Client: The target is a TsaA-like domain-containing protein from unclassified Theionarchaea, with this sequence: MDMELKSIGKVIEIEGDITKILVDKNYQEELDGVENLDKIMVVYWIANPVNKPFYEEEGLFATRYTGRPNPLGIEVVEIRTVEHNLIIVNGLNAQIDADIIDLRPV

The starting nanobody, numbered sequentially along its chain, is: QVQLQESGGGLVQAGGSLRLSCAASGTIDDIEFMGWYRQAPGKERELVAGIFADGRTYYADSVKSRFTISRDNAKNTVYLQMNSLKPEDTAVYYCAAYLSGDSPYSYWGQGTQVTVSS

A model of the two together, with the target as the first chain:
Amino acid sequence: MDMELKSIGKVIEIEGDITKILVDKNYQEELDGVENLDKIMVVYWIANPVNKPFYEEEGLFATRYTGRPNPLGIEVVEIRTVEHNLIIVNGLNAQIDADIIDLRPV
Amino acid sequence: QVQLQESGGGLVQAGGSLRLSCAASGTIDDIEFMGWYRQAPGKERELVAGIFADGRTYYADSVKSRFTISRDNAKNTVYLQMNSLKPEDTAVYYCAAYLSGDSPYSYWGQGTQVTVSS
């Protein structure tokens, strides 16, 4: 059985340390209560991962290189506001058009 | 599938104006957000202006008061009116559409060059 990931949203803007995530309207009800969180864990797909270099002696899972079987970014970020299905956060290192895979309280 | 066709780029003197158009075709009913992005050589792509299906608009601080985004629903076309252009506005401008559905999708145009000479 193959595993599949679904994108639940996209990064549509980055300005300074502010990132705007547009969550698919199909999941808008699932954002109820998110506005009450100070921080949220964001899981996103890394489109341009960086492979572990040949001279790195540690095994991949003892490193933070993003060139992994599942190149996911996992970051805890501060929520600034939630407007409908738009979540505005500080500190996310994802790029514009990055796929958001999951959102979790901390 | 959505196709996006940008037009209206070109060479203009500083202080001049240009109007970019982005015509959307295909399965466009699910478009939730359309944005104009730009990328100058050696810089990261940035959102310049955007418009949601419900009419909300967004503008980057660097273009506020100079640029206006608008939409013609009958033509499924989004416009970017760029006034008081500056050399630092020089970039390739891309139209993007973000859709809702079983999974979020994004579609991007080919880009149109805007060059502002001093």

Consultant: Every structure and outcome here is a computed prediction, with no experiment to confirm it.

Client: In the first round, do F33M and P104R improve or worsen binding?

Consultant: They worsen predicted binding greatly. In the starting design, our baseline, binder Phe33 in CDR1 rests on target Ile12, while Pro104 in CDR3 lies against target Ser7, Ile8, Gly9 and Asp24. The variant cannot be placed reliably, so its contacts are unknown. Trading two rings for flexible chains may loosen the fit, but either substitution could be responsible.

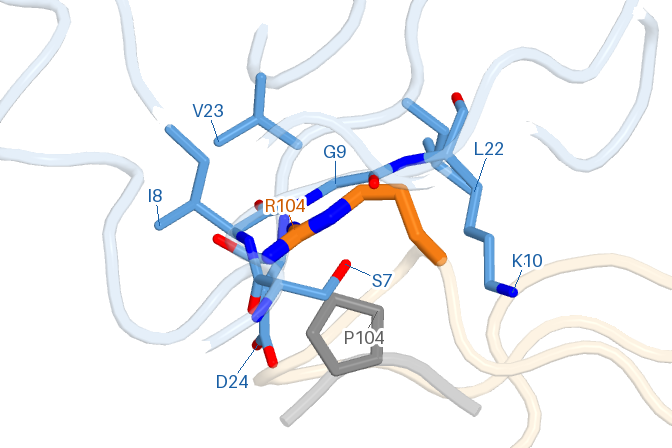
P104R overlaid on the baseline pose, with the old side chain gray, the new one orange and target residues, including Ser7, Gly9 and Asp24, blue. Throughout, dashed lines are the polar contacts of just the one model drawn; the text follows the consensus of the predictions, so the two can differ.

Client: Do Y98F and S100Y improve complementarity at the interface?

Consultant: No, modelled binding is far worse. Binder Tyr98 touches target Lys10 and Ile12 and hydrogen-bonds to Asp97, while binder Ser100 sits against target Lys25. Phenylalanine lacks the hydroxyl, and tyrosine may crowd the space serine occupies. Without a dependable structure, both explanations are inferences.

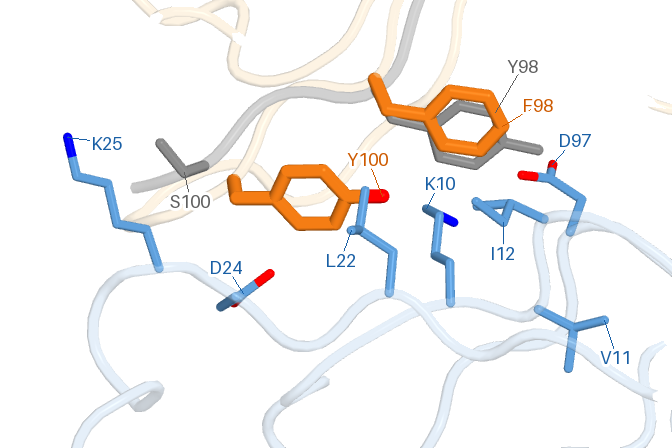
Y98F and S100Y near target Lys10, Ile12, Lys25 and Asp97.

Client: Do E32Q and F33L bring stronger binding than the baseline?

Consultant: No, predicted binding weakens sharply. Binder Glu32 lies against target Leu22 and Lys25 and hydrogen-bonds to Asn85. Glutamine could in principle keep that bond, while leucine may cover target Ile12 less well than a ring does. The variant's placement is too uncertain to tell.

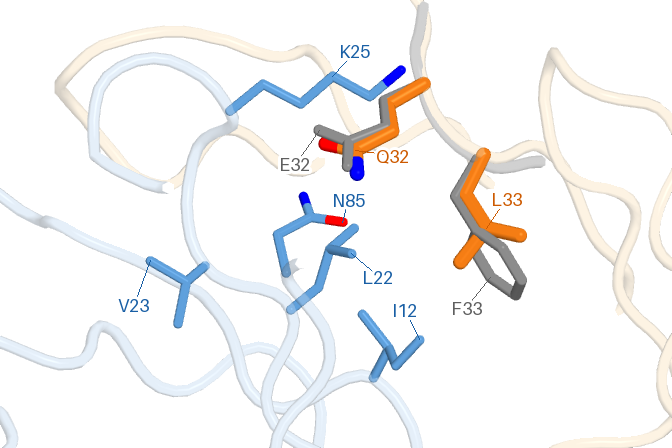
E32Q and F33L on the baseline pose, beside target Ile12, Leu22, Lys25 and Asn85.

Client: Are F33L and Y105E likely to make the binder stickier?

Consultant: No, it is expected to be much less sticky. The binder gives up its ring on target Ile12, along with Tyr105, which only grazes target Lys10. Glutamate might attract that lysine, but no credible complex emerges to support the idea.

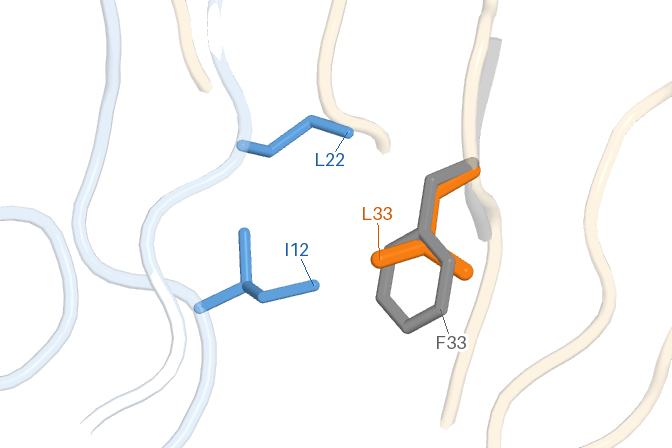
F33L on the baseline pose, next to target Ile12 and Leu22.

Client: Can you tell me whether S100F with P104I helps or hurts?

Consultant: The pair hurts predicted binding badly, leaving no clear docking arrangement. Binder Ser100 and Pro104 are compact residues, lying against target Lys25 and the stretch from Ser7 to Gly9 respectively. An aromatic ring or a branched chain may be hard to fit there.

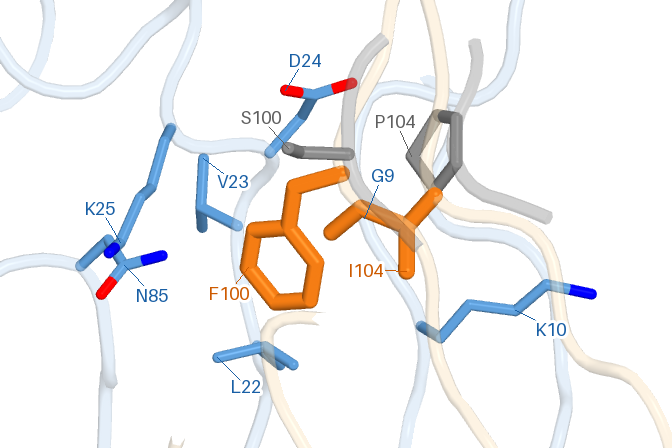
S100F and P104I on the baseline pose, near target Gly9, Leu22, Asp24 and Lys25.

Client: Do E32L and R56L give a better fit to the target?

Consultant: No, computed binding falls steeply. Leucine cannot reproduce the hydrogen bond from binder Glu32 to target Asn85, whereas binder Arg56 only brushes target Glu83 and His84. That makes position 32 the likelier cause, though it is not isolated and the new contacts are unresolved.

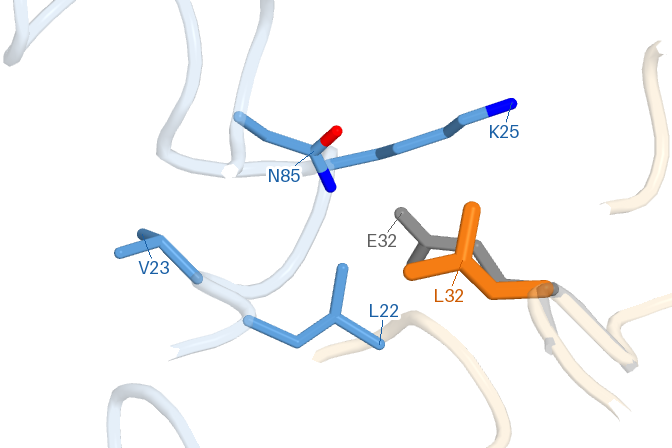
E32L on the baseline pose, among target Leu22, Val23, Lys25 and Asn85.

Client: Does D102Y alone strengthen binding?

Consultant: No, binding is predicted to be far weaker, with no settled pose. Binder Asp102 makes only glancing contact with target Lys6, Asp24, Asn26 and Tyr27, so its contacts do not explain the loss. Tyrosine may be too bulky or may alter the shape of CDR3.

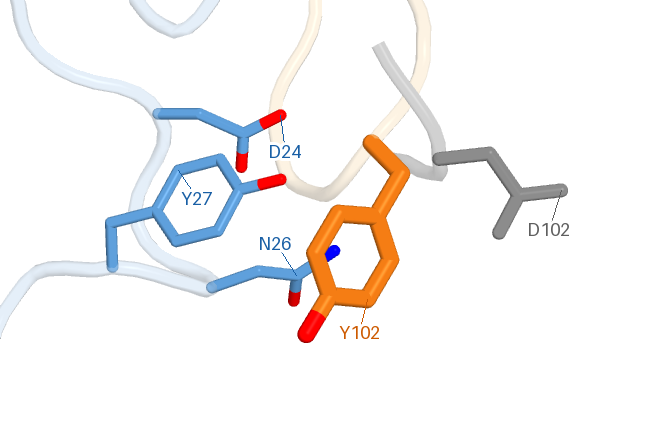
D102Y on the baseline pose, near target Asp24, Asn26 and Tyr27.

Client: Is E32N likely to make the binder stickier?

Consultant: Yes, much stickier in the prediction, and it becomes the baseline. Binder Asn32 keeps the contact with target Leu22 and the hydrogen bond to Asn85, now touches Asp24, and hydrogen-bonds to the backbone of Val23 and Lys25. An amide can donate as well as accept hydrogen bonds, which probably suits this backbone better than a carboxylate.

The pose also shifts. Binder Asp30 gains a salt bridge to target Lys25, Phe33 reaches target Leu22, and the Leu47 backbone bonds to target Glu13. Meanwhile binder Tyr37 leaves target Ile96, and Tyr58 leaves target Glu13.

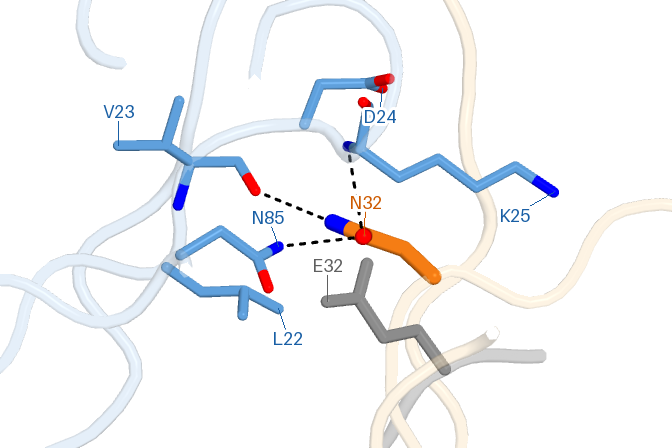
E32N among target Leu22, Val23, Asp24, Lys25 and Asn85.

Client: With Asn32 in place, do F33W and S100D improve or worsen binding?

Consultant: They worsen modelled binding severely. Binder Phe33 now covers target Ile12 and Leu22, and Ser100 hydrogen-bonds to target Asp24 and Asn26. Tryptophan may overfill the first site, and aspartate may be repelled by Asp24, but there is no trustworthy structure to check.

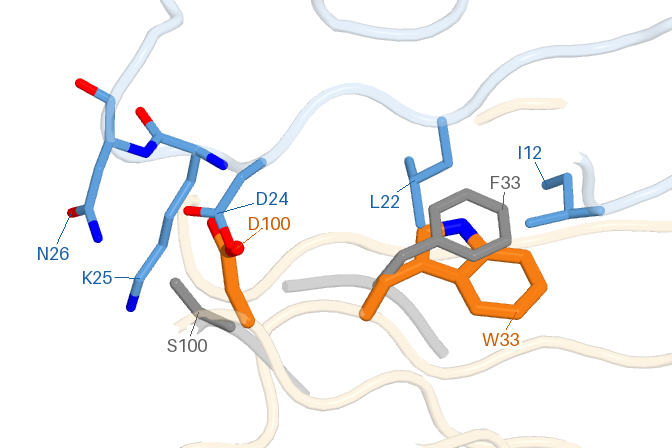
F33W and S100D on the baseline pose, near target Ile12, Leu22, Asp24 and Asn26.

Client: Do Y98K and D102N improve complementarity?

Consultant: No, predicted binding is far poorer, and the binder's position becomes uncertain. Binder Tyr98 spans target Lys10, Ile12 and Leu22, so lysine would remove a broad ring and put like charges together. Binder Asp102 touches target Lys6 and pairs backbone to backbone with Ser7. Asparagine could keep that bond but would lose any charge attraction to Lys6.

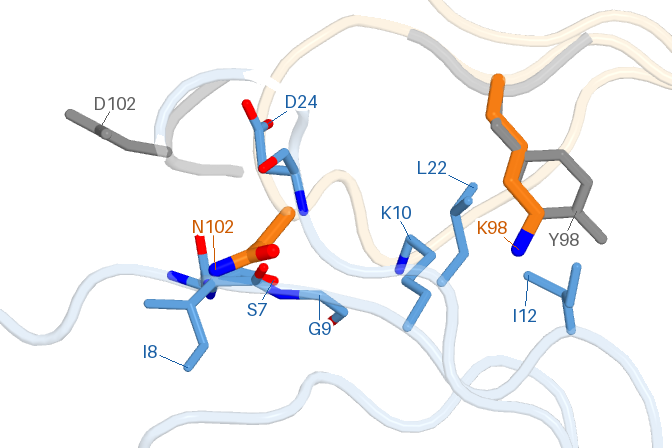
Y98K and D102N on the baseline pose, near target Ser7, Lys10, Ile12 and Leu22.

Client: Do F52D and S100F bring about stronger binding?

Consultant: No, computed binding weakens greatly. Binder Phe52 in CDR2 nestles against target Leu22, His84, Asn85 and Leu86, where burying a charge would probably be costly. Phenylalanine at 100 also cannot make serine's side-chain hydrogen bonds. Neither new residue can be located with confidence.

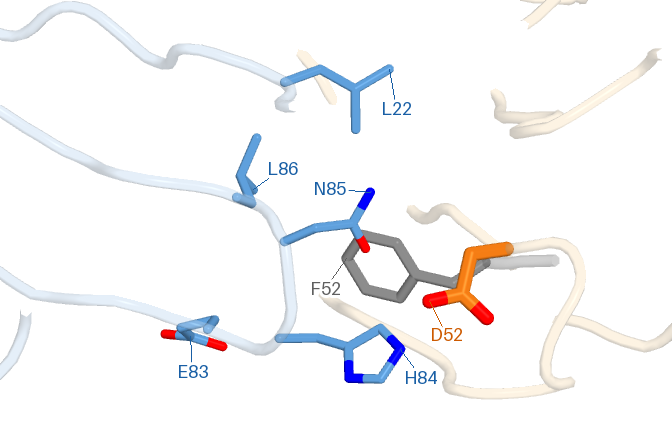
F52D on the baseline pose, beside target Leu22, Glu83, His84 and Leu86.

Client: Is Y98F by itself likely to make the binder stickier?

Consultant: No, it is predicted to be far less sticky, with no convincing pose. Binder Tyr98 lies on target Lys10, Ile12 and Leu22, as phenylalanine should also be able to, so these contacts do not explain the result. The hydroxyl appears to matter, although the starting design's hydrogen bond to target Asp97 is absent from this baseline.

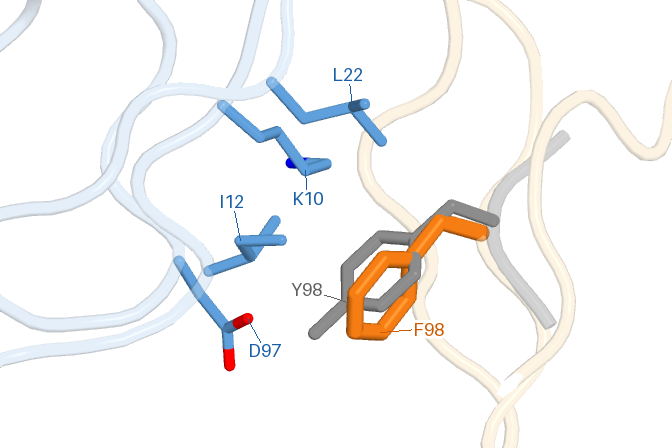
Y98F near target Lys10, Ile12, Leu22 and Asp97.

Client: Does A53P improve or worsen binding?

Consultant: It worsens predicted binding by a wide margin, and the complex is left undefined. Binder Ala53 scarcely reaches target Lys25, so lost contact is an unlikely cause. Proline restricts the backbone and may distort CDR2 next to binder Phe52.

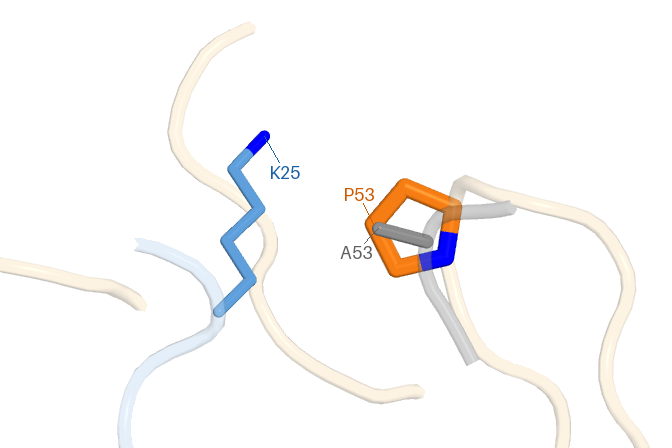
A53P on the baseline pose, near target Lys25.

Client: Do N32V and D102L make the surfaces match better?

Consultant: No, modelled binding is much worse. Valine has no amide to bond with target Asn85 or the Val23 and Lys25 backbone, and leucine removes the binder's negative charge beside target Lys6. Either loss could explain why no reliable arrangement appears.

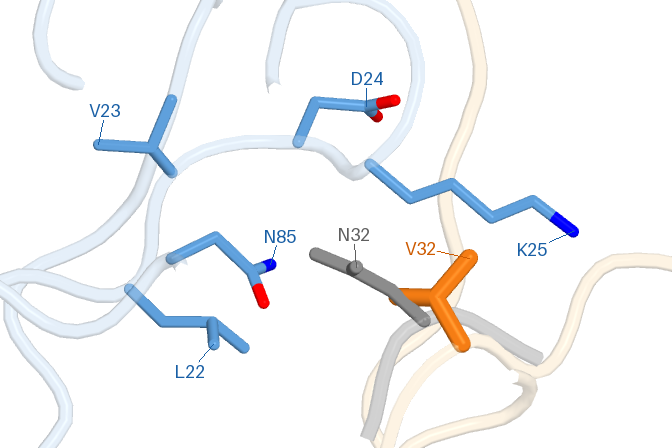
N32V on the baseline pose, among target Val23, Asp24, Lys25 and Asn85.

Client: Does F33I give stronger binding than the baseline?

Consultant: No, expected binding drops sharply, and the new contacts cannot be assigned. This round isolates binder Phe33. Isoleucine is also hydrophobic, so target Ile12 and Leu22 seem to favor the reach and flat shape of the phenyl ring.

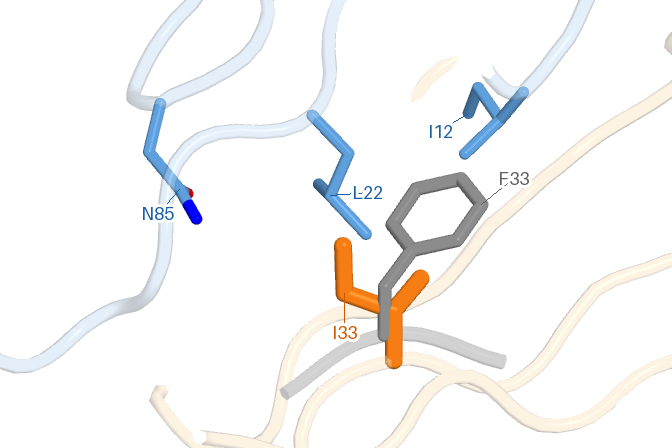
F33I on the baseline pose, beside target Ile12, Leu22 and Asn85.

Client: Are F52W and Y98H likely to add stickiness?

Consultant: No, the prediction is far less sticky, without a dependable pose. Tryptophan may be too large for binder Phe52's place by target Leu22 and Leu86. Histidine is smaller and more polar than binder Tyr98 and may cover target Ile12 poorly. Keeping both positions aromatic is apparently not enough.

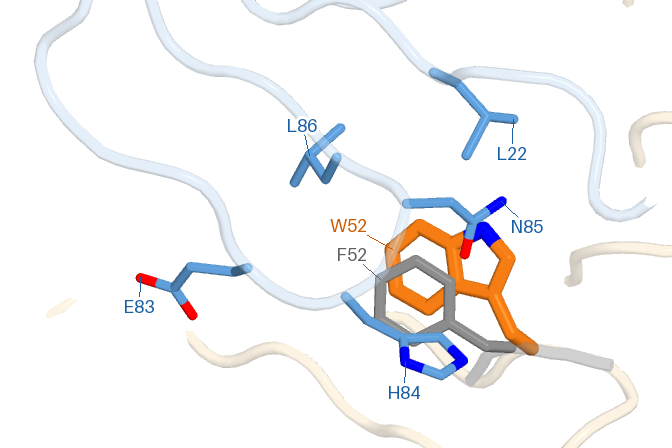
F52W on the baseline pose, near target Leu22, His84, Asn85 and Leu86.

Client: Can you tell me whether N32Q and Y58L improve or worsen binding?

Consultant: They improve predicted binding, and both enter the baseline. Binder Gln32 keeps its contact with target Leu22 and its bonds to Asn85 and the Lys25 backbone, but lets go of Val23 and Asp24. Binder Tyr58 rests on target Lys20, Glu83 and Leu86, whereas Leu58 only skims target Ile12, Glu13 and Lys20.

Elsewhere, binder Tyr37 settles on target Ile12 and Ile96, and the Asp61 backbone bonds to target Glu15. The binder loses its Asp30 salt bridge, its Leu47 backbone bond and Phe52's contact with target His84. Better seating of the framework may outweigh these losses, but neither substitution can take the credit alone.

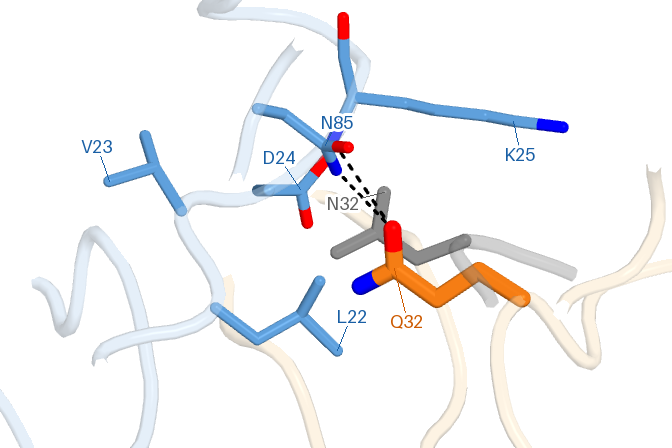
N32Q among target Leu22, Val23, Asp24, Lys25 and Asn85.

Client: Do P104M and Y105K improve complementarity?

Consultant: Yes, modelled binding improves, and both are carried forward. Binder Pro104 touches target Ser7 and Asp24. Met104 keeps those, reaches target Gly9 and Leu22, and pairs its backbone with that of Ser7, plausibly through the amide hydrogen that proline lacks. Binder Lys105, like the tyrosine, hardly meets target Lys10. Binder Ser100 also gains a hydrogen bond to target Asn26, and Asp102 and Ser103 close onto target Lys6. The contacts point toward methionine, though its effect is not isolated.

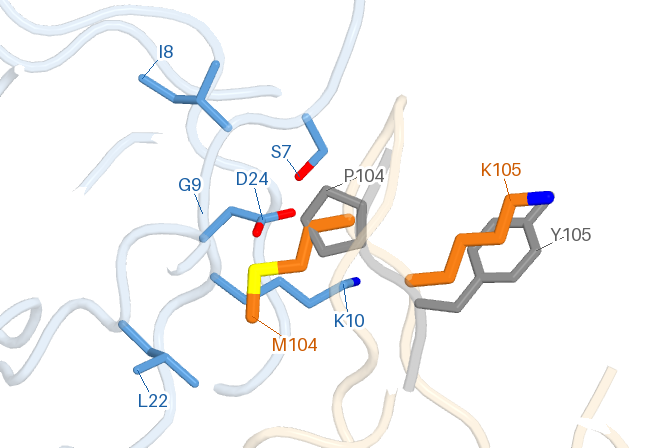
P104M and Y105K near target Ser7, Gly9, Lys10, Leu22 and Asp24.

Client: Does S103Q bring about stronger binding?

Consultant: No, predicted binding roughly matches the baseline, so serine stays. Binder Gln103 still touches target Lys6 but loses serine's hydrogen bond to the Ser7 backbone. A new bond from the binder's Gly101 backbone to target Asn26 may compensate.

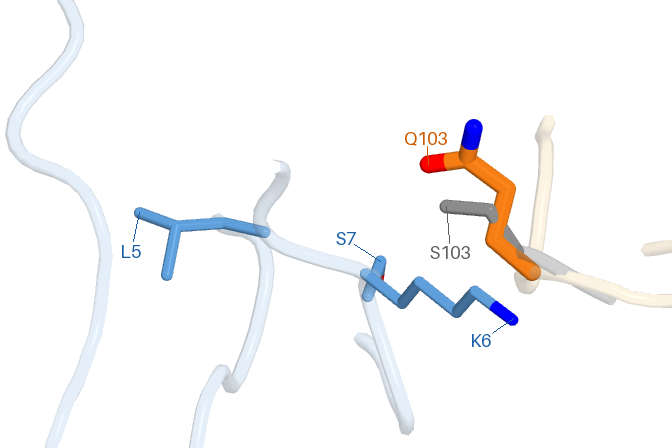
S103Q beside target Leu5, Lys6 and Ser7.

Client: Which design is best overall?

Consultant: The one carrying E32Q, Y58L, P104M and Y105K, which has a confidently modelled interface and is predicted to bind far better than the start: QVQLQESGGGLVQAGGSLRLSCAASGTIDDIQFMGWYRQAPGKERELVAGIFADGRTLYADSVKSRFTISRDNAKNTVYLQMNSLKPEDTAVYYCAAYLSGDSMKSYWGQGTQVTVSS

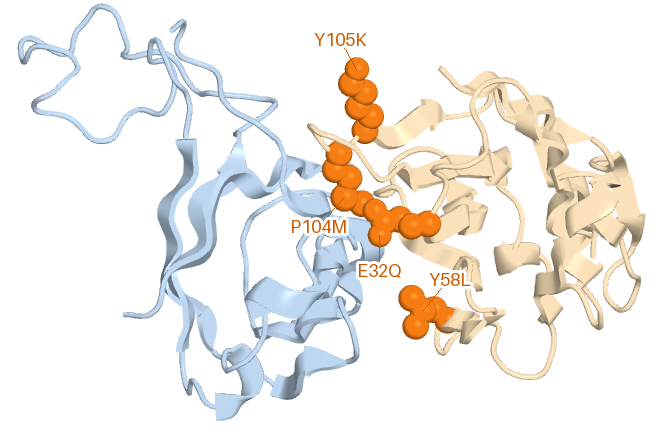
The whole final complex, with the target pale blue, the binder pale orange and side chains that differ from the start as orange spheres.

Client: What does this target want from a binder?

Consultant: The predictions favor phenylalanine at binder position 33, over target Ile12 and Leu22, and tyrosine at 98, over target Lys10 and Ile12. Even conservative single substitutions there fare badly. Binder Phe52, on target Leu86, also looks worth keeping, although that evidence comes from paired changes. Position 32 favors a neutral amide that bonds to target Asn85 and the Lys25 backbone.

In CDR3, they favor small polar residues: Ser100 by target Asp24 and Asn26, and Asp102, which ends up in a salt bridge with target Lys6. Position 103 accepts serine or glutamine, and Met104, accompanied by Lys105, fits along target Ser7 and Gly9. Binder Tyr37, Ser106 and Trp108 support the interface around target Ile12, Ile96 and Asp97, but alternatives there are untested.

The predictions argue against tyrosine at 102 and proline at 53. Less certainly, because the substitutions come in pairs, they also disfavor hydrophobic residues at 32, aromatic or acidic ones at 100, and arginine or isoleucine at 104.